Interface substitutions in a minibinder against a DUF600 family protein

Target, a DUF600 family protein from an Anaerolineae bacterium: MMSERGFFDLTDTPTEEIYQVIGQFIAGAIPEAWLSATAYAEIEEEDHGLTFGVYVPAVAPDSIRDFAAGAELYLAFDELRRRLRKPGQVPWVKAQFTVQRDGRFDLEFTYPEDA

Starting binder, 94 residues: NGLTKEEVREGVERITREAAEQLAREGPTPLEDVIASRVRILKKIRRKARKLLKRVADPEALADALEEAAKGAPPAVANGLLVFAVYVVRAIQR

The site spanned target strands bearing Y40, E42, L50, F52 and D66, the loops around H48 and A69, and a helix bearing Y74 and D78. Binder helix 2 lay across the strands, while helix 4 met both loops and the target helix. All structures and outcomes were computed, and none was measured in a laboratory.

Variant 1, V39->A/V83->M: no predicted change from the starting design, which remained the running best. Alanine gave up valine's contacts with target Y40, E42 and L50, while methionine kept target Y74 and added G49 and L50. The loss and gain may have offset each other.

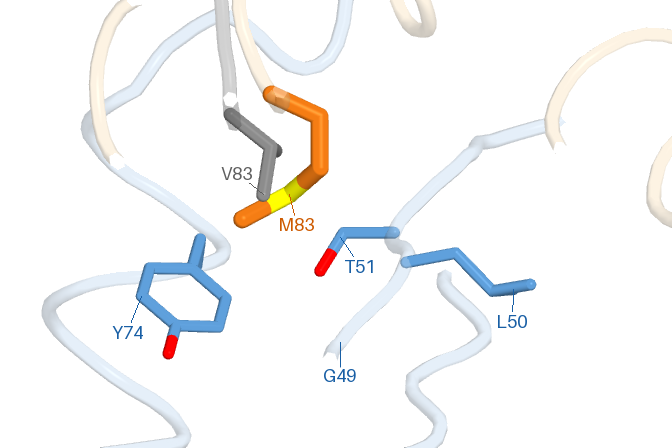
Binder V83->M near target G49, L50 and Y74, with the old side chain gray, the new one orange and target residues blue. Throughout, dashed lines are the polar contacts of just the one model drawn; some don't hold up in repeat predictions, and the text doesn't count them.

The L31->Y/R38->Q variant was expected to bind less tightly than the running best. Tyrosine, like leucine, lay against target I64. Glutamine replaced the salt bridge to target D66 with a hydrogen bond, and binder K43 lost its bridge to target E42, so poorer charge pairing was a plausible cause.

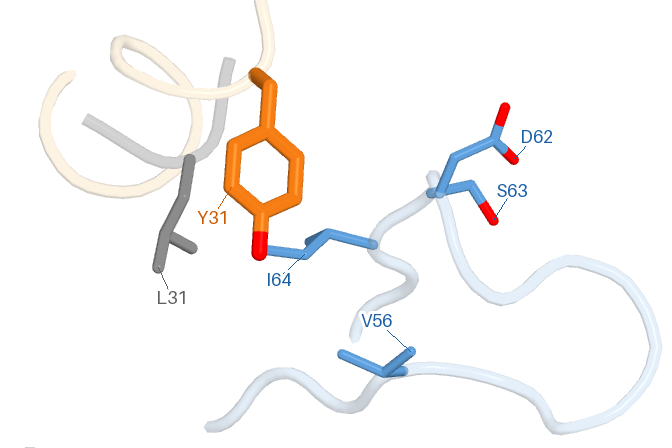
Binder L31->Y near target V56 and I64, with the old binder superimposed on the new pose.

Modeling suggested that, upon N79->D/V89->E, the binder gained affinity, and this variant became the running best. Aspartate kept the hydrogen bonds to the backbone of target A69 and G70, lost that to F67, and exchanged contact with F52 for A68. Glutamate left target M2 and found no stable partner. A carboxylate can accept strong hydrogen bonds from backbone amides, which may suit this loop, although neither substitution was tested alone.

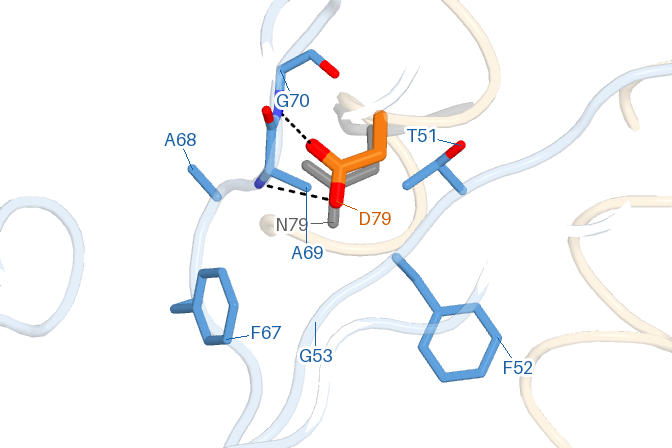
Binder N79->D near target F67, A68, A69 and G70.

Grafting L42->F/R90->E onto the running best loosened its predicted grip. Phenylalanine kept target L50 but traded F52 for G49. Binder R90 had formed a salt bridge with target D78, despite lying near target R82, whereas glutamate made no lasting contact, as might be expected of an acid near another acid.

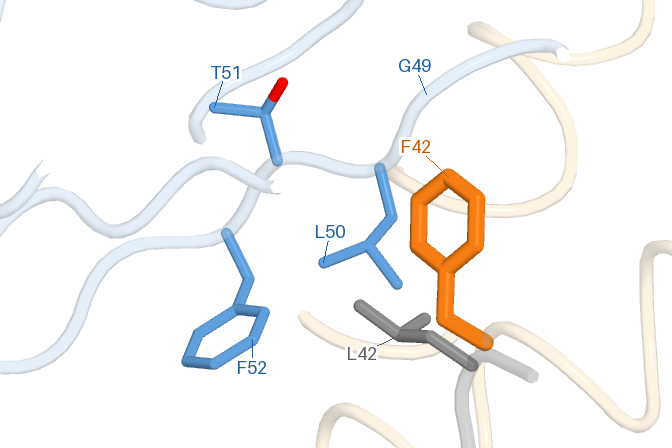
Binder L42->F near target G49, L50 and F52.

Variant 5, L23->M/A76->D: a predicted regression from the running best. Both positions went from grazing target D66 to resting against it, and the new aspartate also met target F52. Repulsion between binder D76 and target D66 may have outweighed the added contact.

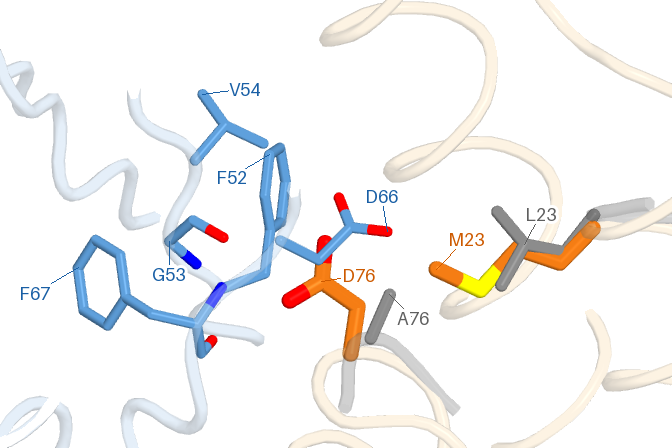
Binder L23->M/A76->D near target F52 and D66.

The R46->T/A76->Y variant was predicted to bind more weakly than the running best. Arginine had lain against target H48 and hydrogen-bonded to its backbone, whereas the shorter threonine only brushed target G49. Tyrosine, for all its size, scarcely reached target F52 and D66, and apparently offered little in return.

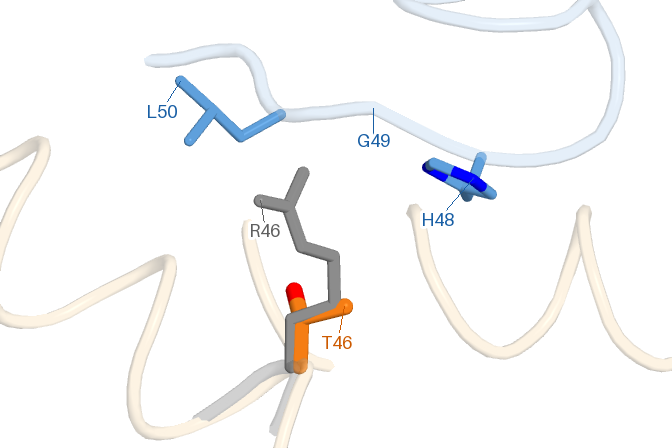
Binder R46->T near target H48, G49 and L50.

Upon I35->L/D79->E, the modeled binder lost affinity. Leucine kept target F52 but lost Y40. Glutamate preserved the backbone hydrogen bonds to target A69 and G70 and added one to T51, while its packing shifted from A68 and A69 to T51 and G70. Extra hydrogen bonding thus did not ensure a better design.

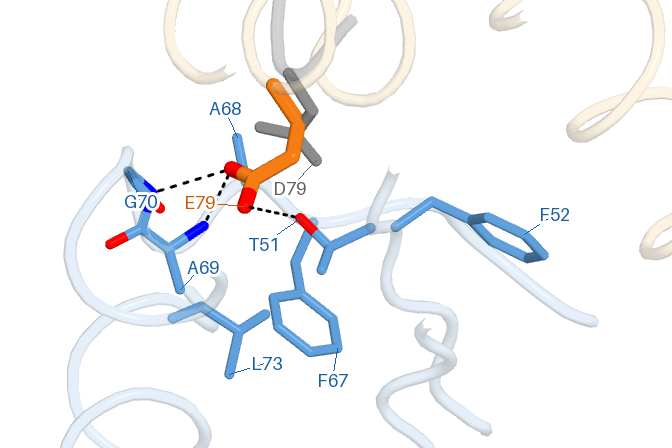
Binder D79->E near target T51, A69 and G70.

Adding L31->Y/L42->F left the predicted grip unchanged, and the running best was kept. Tyrosine stayed on target I64, and phenylalanine again exchanged target F52 for G49. Contacts with target Y40 and H48 and the salt bridge to E42 lapsed elsewhere on helix 2 without evident cost. This tolerance suggested that R38->Q and R90->E had been the more damaging members of their earlier pairs.

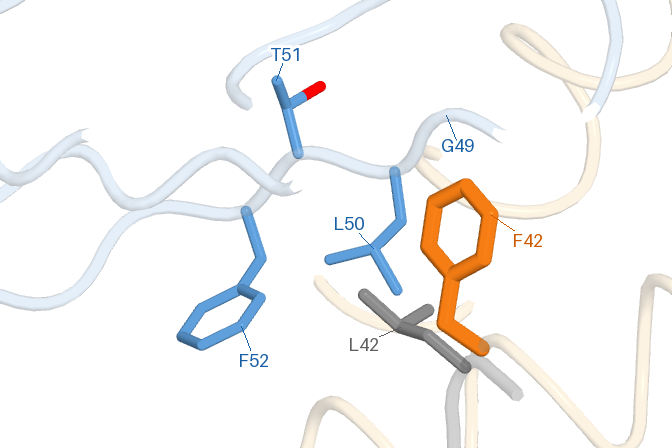
Binder L42->F beside target G49, L50, T51 and F52.

Variant 9, R38->Y/R46->H: a computed step down from the running best. Tyrosine spread over target F52, V54 and D66 but could not keep the salt bridge. Histidine hydrogen-bonded to the backbone of target G49 instead of H48. A new hydrogen bond from the backbone of binder A76 to target D66 seemingly did not compensate.

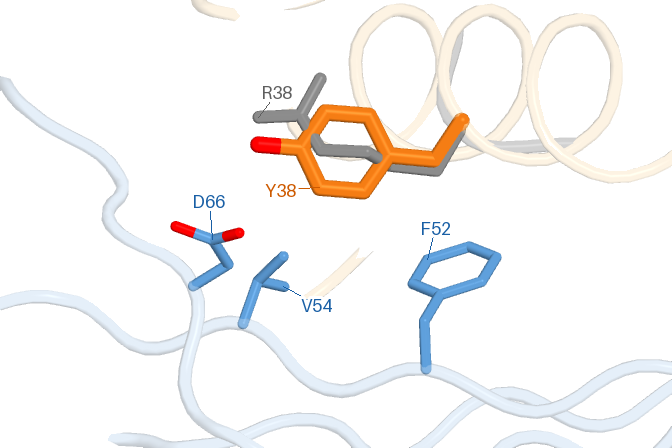
Binder R38->Y near target F52, V54 and D66.

The V39->M/Y87->M variant was expected to bind about as well as the running best, and was not carried forward. Binder M39 kept target Y40 and E42 and extended to L50 and F52, while binder M87 preserved tyrosine's contacts with target D47 and H48. The broader hydrophobic coverage brought no apparent net benefit.

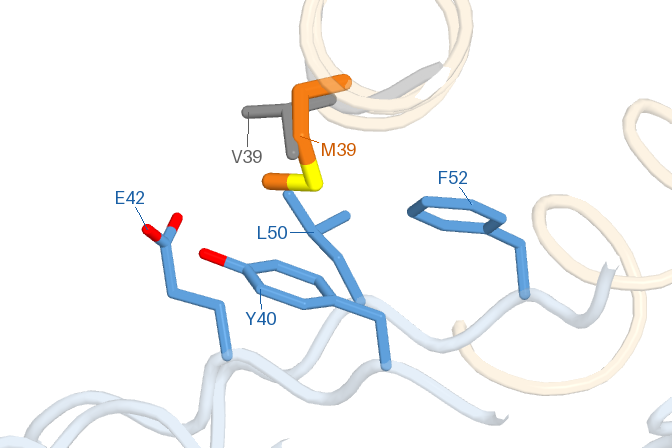
Binder V39->M near target Y40, E42, L50 and F52.

Modeling indicated that V34->S/A76->G cost the binder affinity. Serine still touched target I64, and glycine, like alanine, only skimmed target D66, so the contacts did not explain the result. A less hydrophobic partner for target I64, or glycine's tendency to destabilize helices, may have contributed.

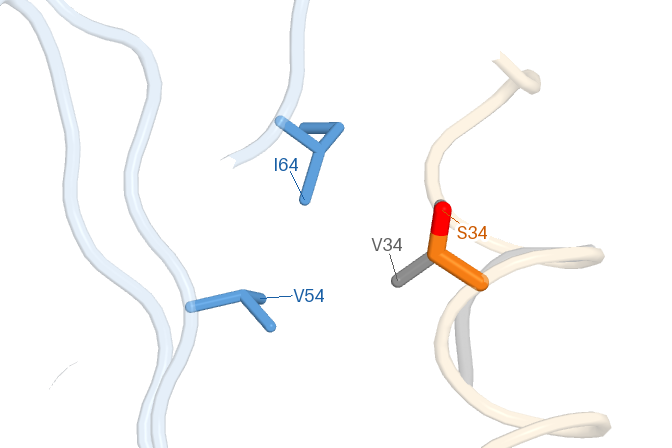
Binder V34->S near target V54 and I64.

Grafting L42->F/R90->F onto the running best weakened its modeled grip. Binder F42 again met target G49 and L50, while binder F90 forfeited the salt bridge to target D78 and merely grazed L75. Since L42->F had been tolerated alongside L31->Y, losing the arginine was again the likelier cause.

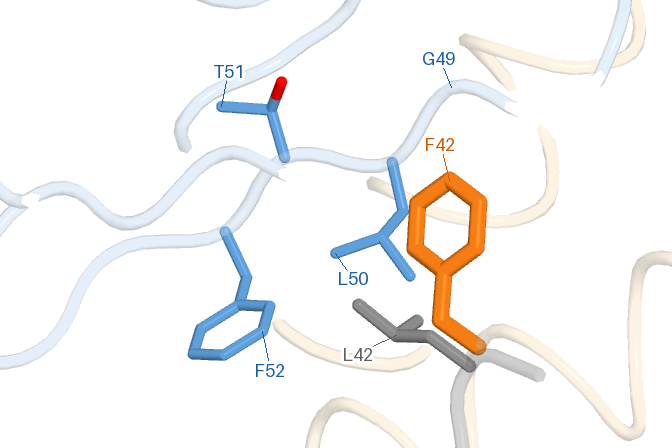
Binder L42->F with target residues G49 to F52.

Variant 13, D79->N/Y87->K: a predicted regression from the running best. Restoring asparagine recovered the backbone hydrogen bond to target F67, but both it and binder P75 lost contact with target A68. Lysine left target H48 and hydrogen-bonded to the backbone of E46 and D47. The result fitted a preference for aspartate at binder position 79, though lysine may have shared the cost.

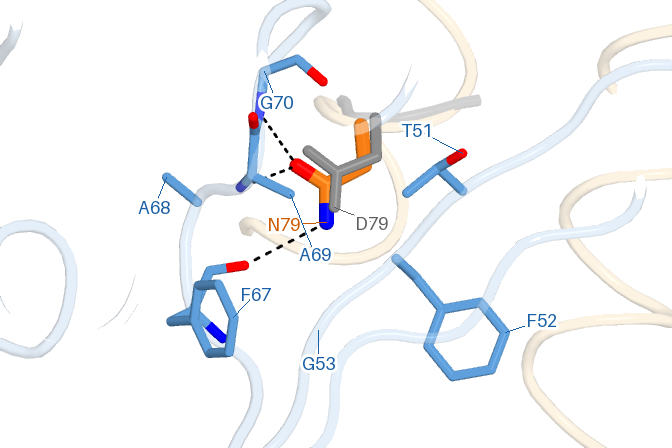
Binder D79->N near target F67, A68, A69 and G70.

The V39->L/D79->L variant was expected to bind less tightly than the running best. Binder L39 exchanged target Y40 and E42 for F52. Binder L79 rested on target T51, F52 and A69, but its nonpolar side chain could not hydrogen-bond to the loop backbone, a loss that packing probably did not repay.

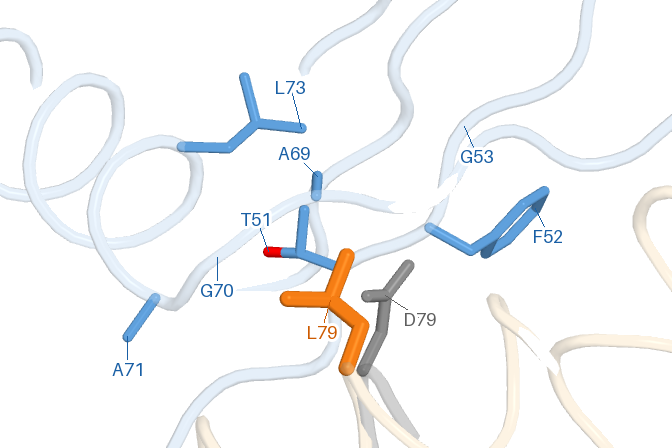
Binder D79->L near target T51, F52, A69 and G70.

Upon A76->V/D79->N, the binder lost predicted affinity. Valine leaned on target F52, where alanine had lightly touched D66. Asparagine hydrogen-bonded to the backbone of target T51 and G70, giving up aspartate's hold on A68 and A69. This again pointed to the importance of that loop, without separating the substitutions.

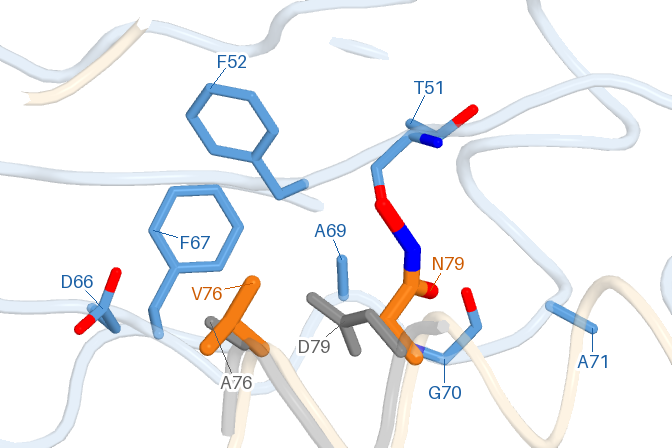
Binder A76->V/D79->N near target T51, F52, D66 and G70.

Introducing R38->Y/R50->N into the running best loosened its predicted grip. Tyrosine again covered target F52, V54 and D66 at the expense of the salt bridge, and asparagine lost arginine's hydrogen bond and packing with target H48. Either loss could have mattered, but every variant that removed binder R38 had fared worse.

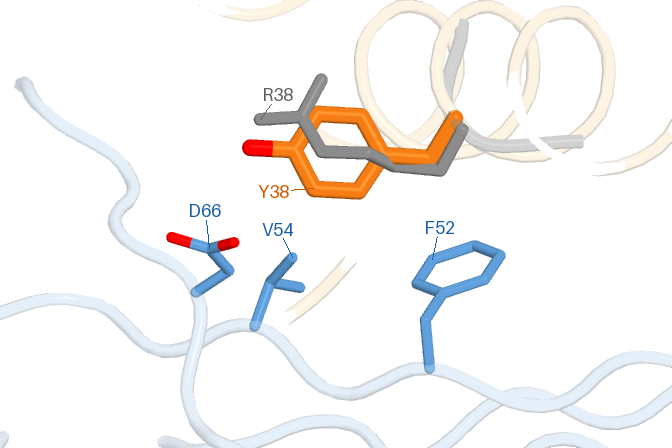
Binder R38->Y beside target F52, V54 and D66.

Variant 17, P30->D/A76->S: a predicted improvement, adopted as the running best. Binder position 30, in a loop, had only marginal contact with target I64 before and after. Serine turned alanine's glancing contact with target D66 into a hydrogen bond, while binder D79 lost contact with target A68. A small hydroxyl donor may suit this carboxylate in a way that aspartate, tyrosine, glycine and valine did not, although P30->D could also have contributed.

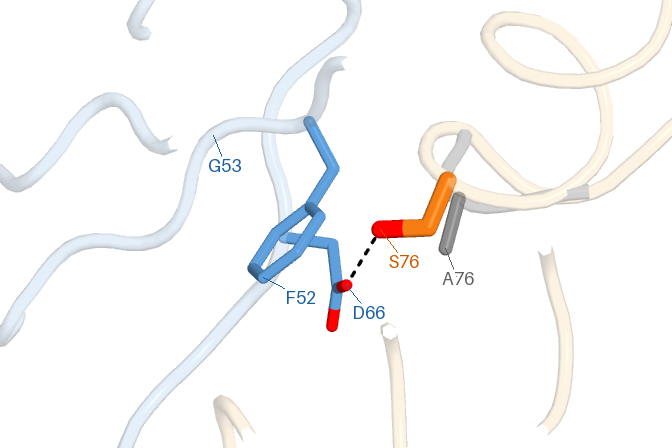
Binder A76->S near target F52, G53 and D66.

The I35->V/E89->W variant was expected to bind about as well as the running best, which stayed in place. Valine, beta-branched like isoleucine, kept both target Y40 and F52, as leucine had not. Neither glutamate nor tryptophan at binder position 89 engaged the target consistently.

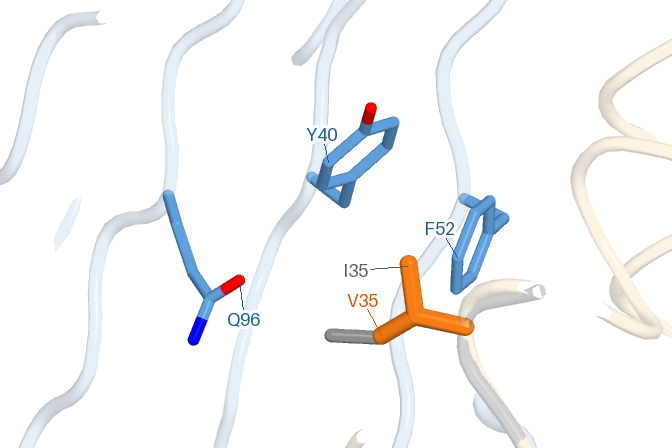
Binder I35->V near target Y40, F52 and Q96.

The best design overall carried P30->D/A76->S/N79->D/V89->E. It was predicted to be far better than the start, with a confidently modeled interface.

Final binder: NGLTKEEVREGVERITREAAEQLAREGPTDLEDVIASRVRILKKIRRKARKLLKRVADPEALADALEEAAKGAPPSVADGLLVFAVYVERAIQR

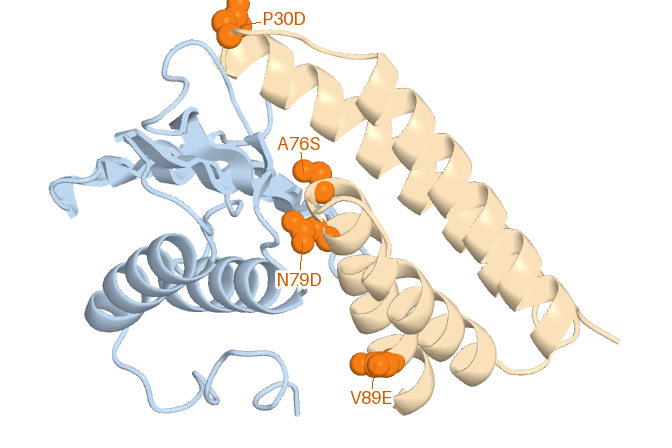
The final complex, with the target pale blue, the binder pale orange and side chains that differ from the start as orange spheres.

The predictions favored a hydrophobic center bordered by specific polar contacts, although substitutions came in pairs and single-position preferences remained inferences. Binder L31, V34, I35, V39 and L42 covered target T38, I64, Y40, F52 and L50, while binder P75, L82, V83 and Y87 seated helix 4. Around these, the favored binder residues were aspartate at 79 for the backbone of target A69 and G70, serine at 76 and arginine at 38 for target D66, arginine at 46 for target H48, and arginine at 90 for target D78. Binder K43 also paired with target E42.

Binder positions 31, 35, 39, 42, 83 and 87 tolerated some hydrophobic or aromatic alternatives, but added bulk brought no predicted gain. The predictions disfavored replacing binder R38, R46 or R90, lengthening or neutralizing binder D79, and placing an acid, a larger hydrophobic side chain or glycine at binder position 76.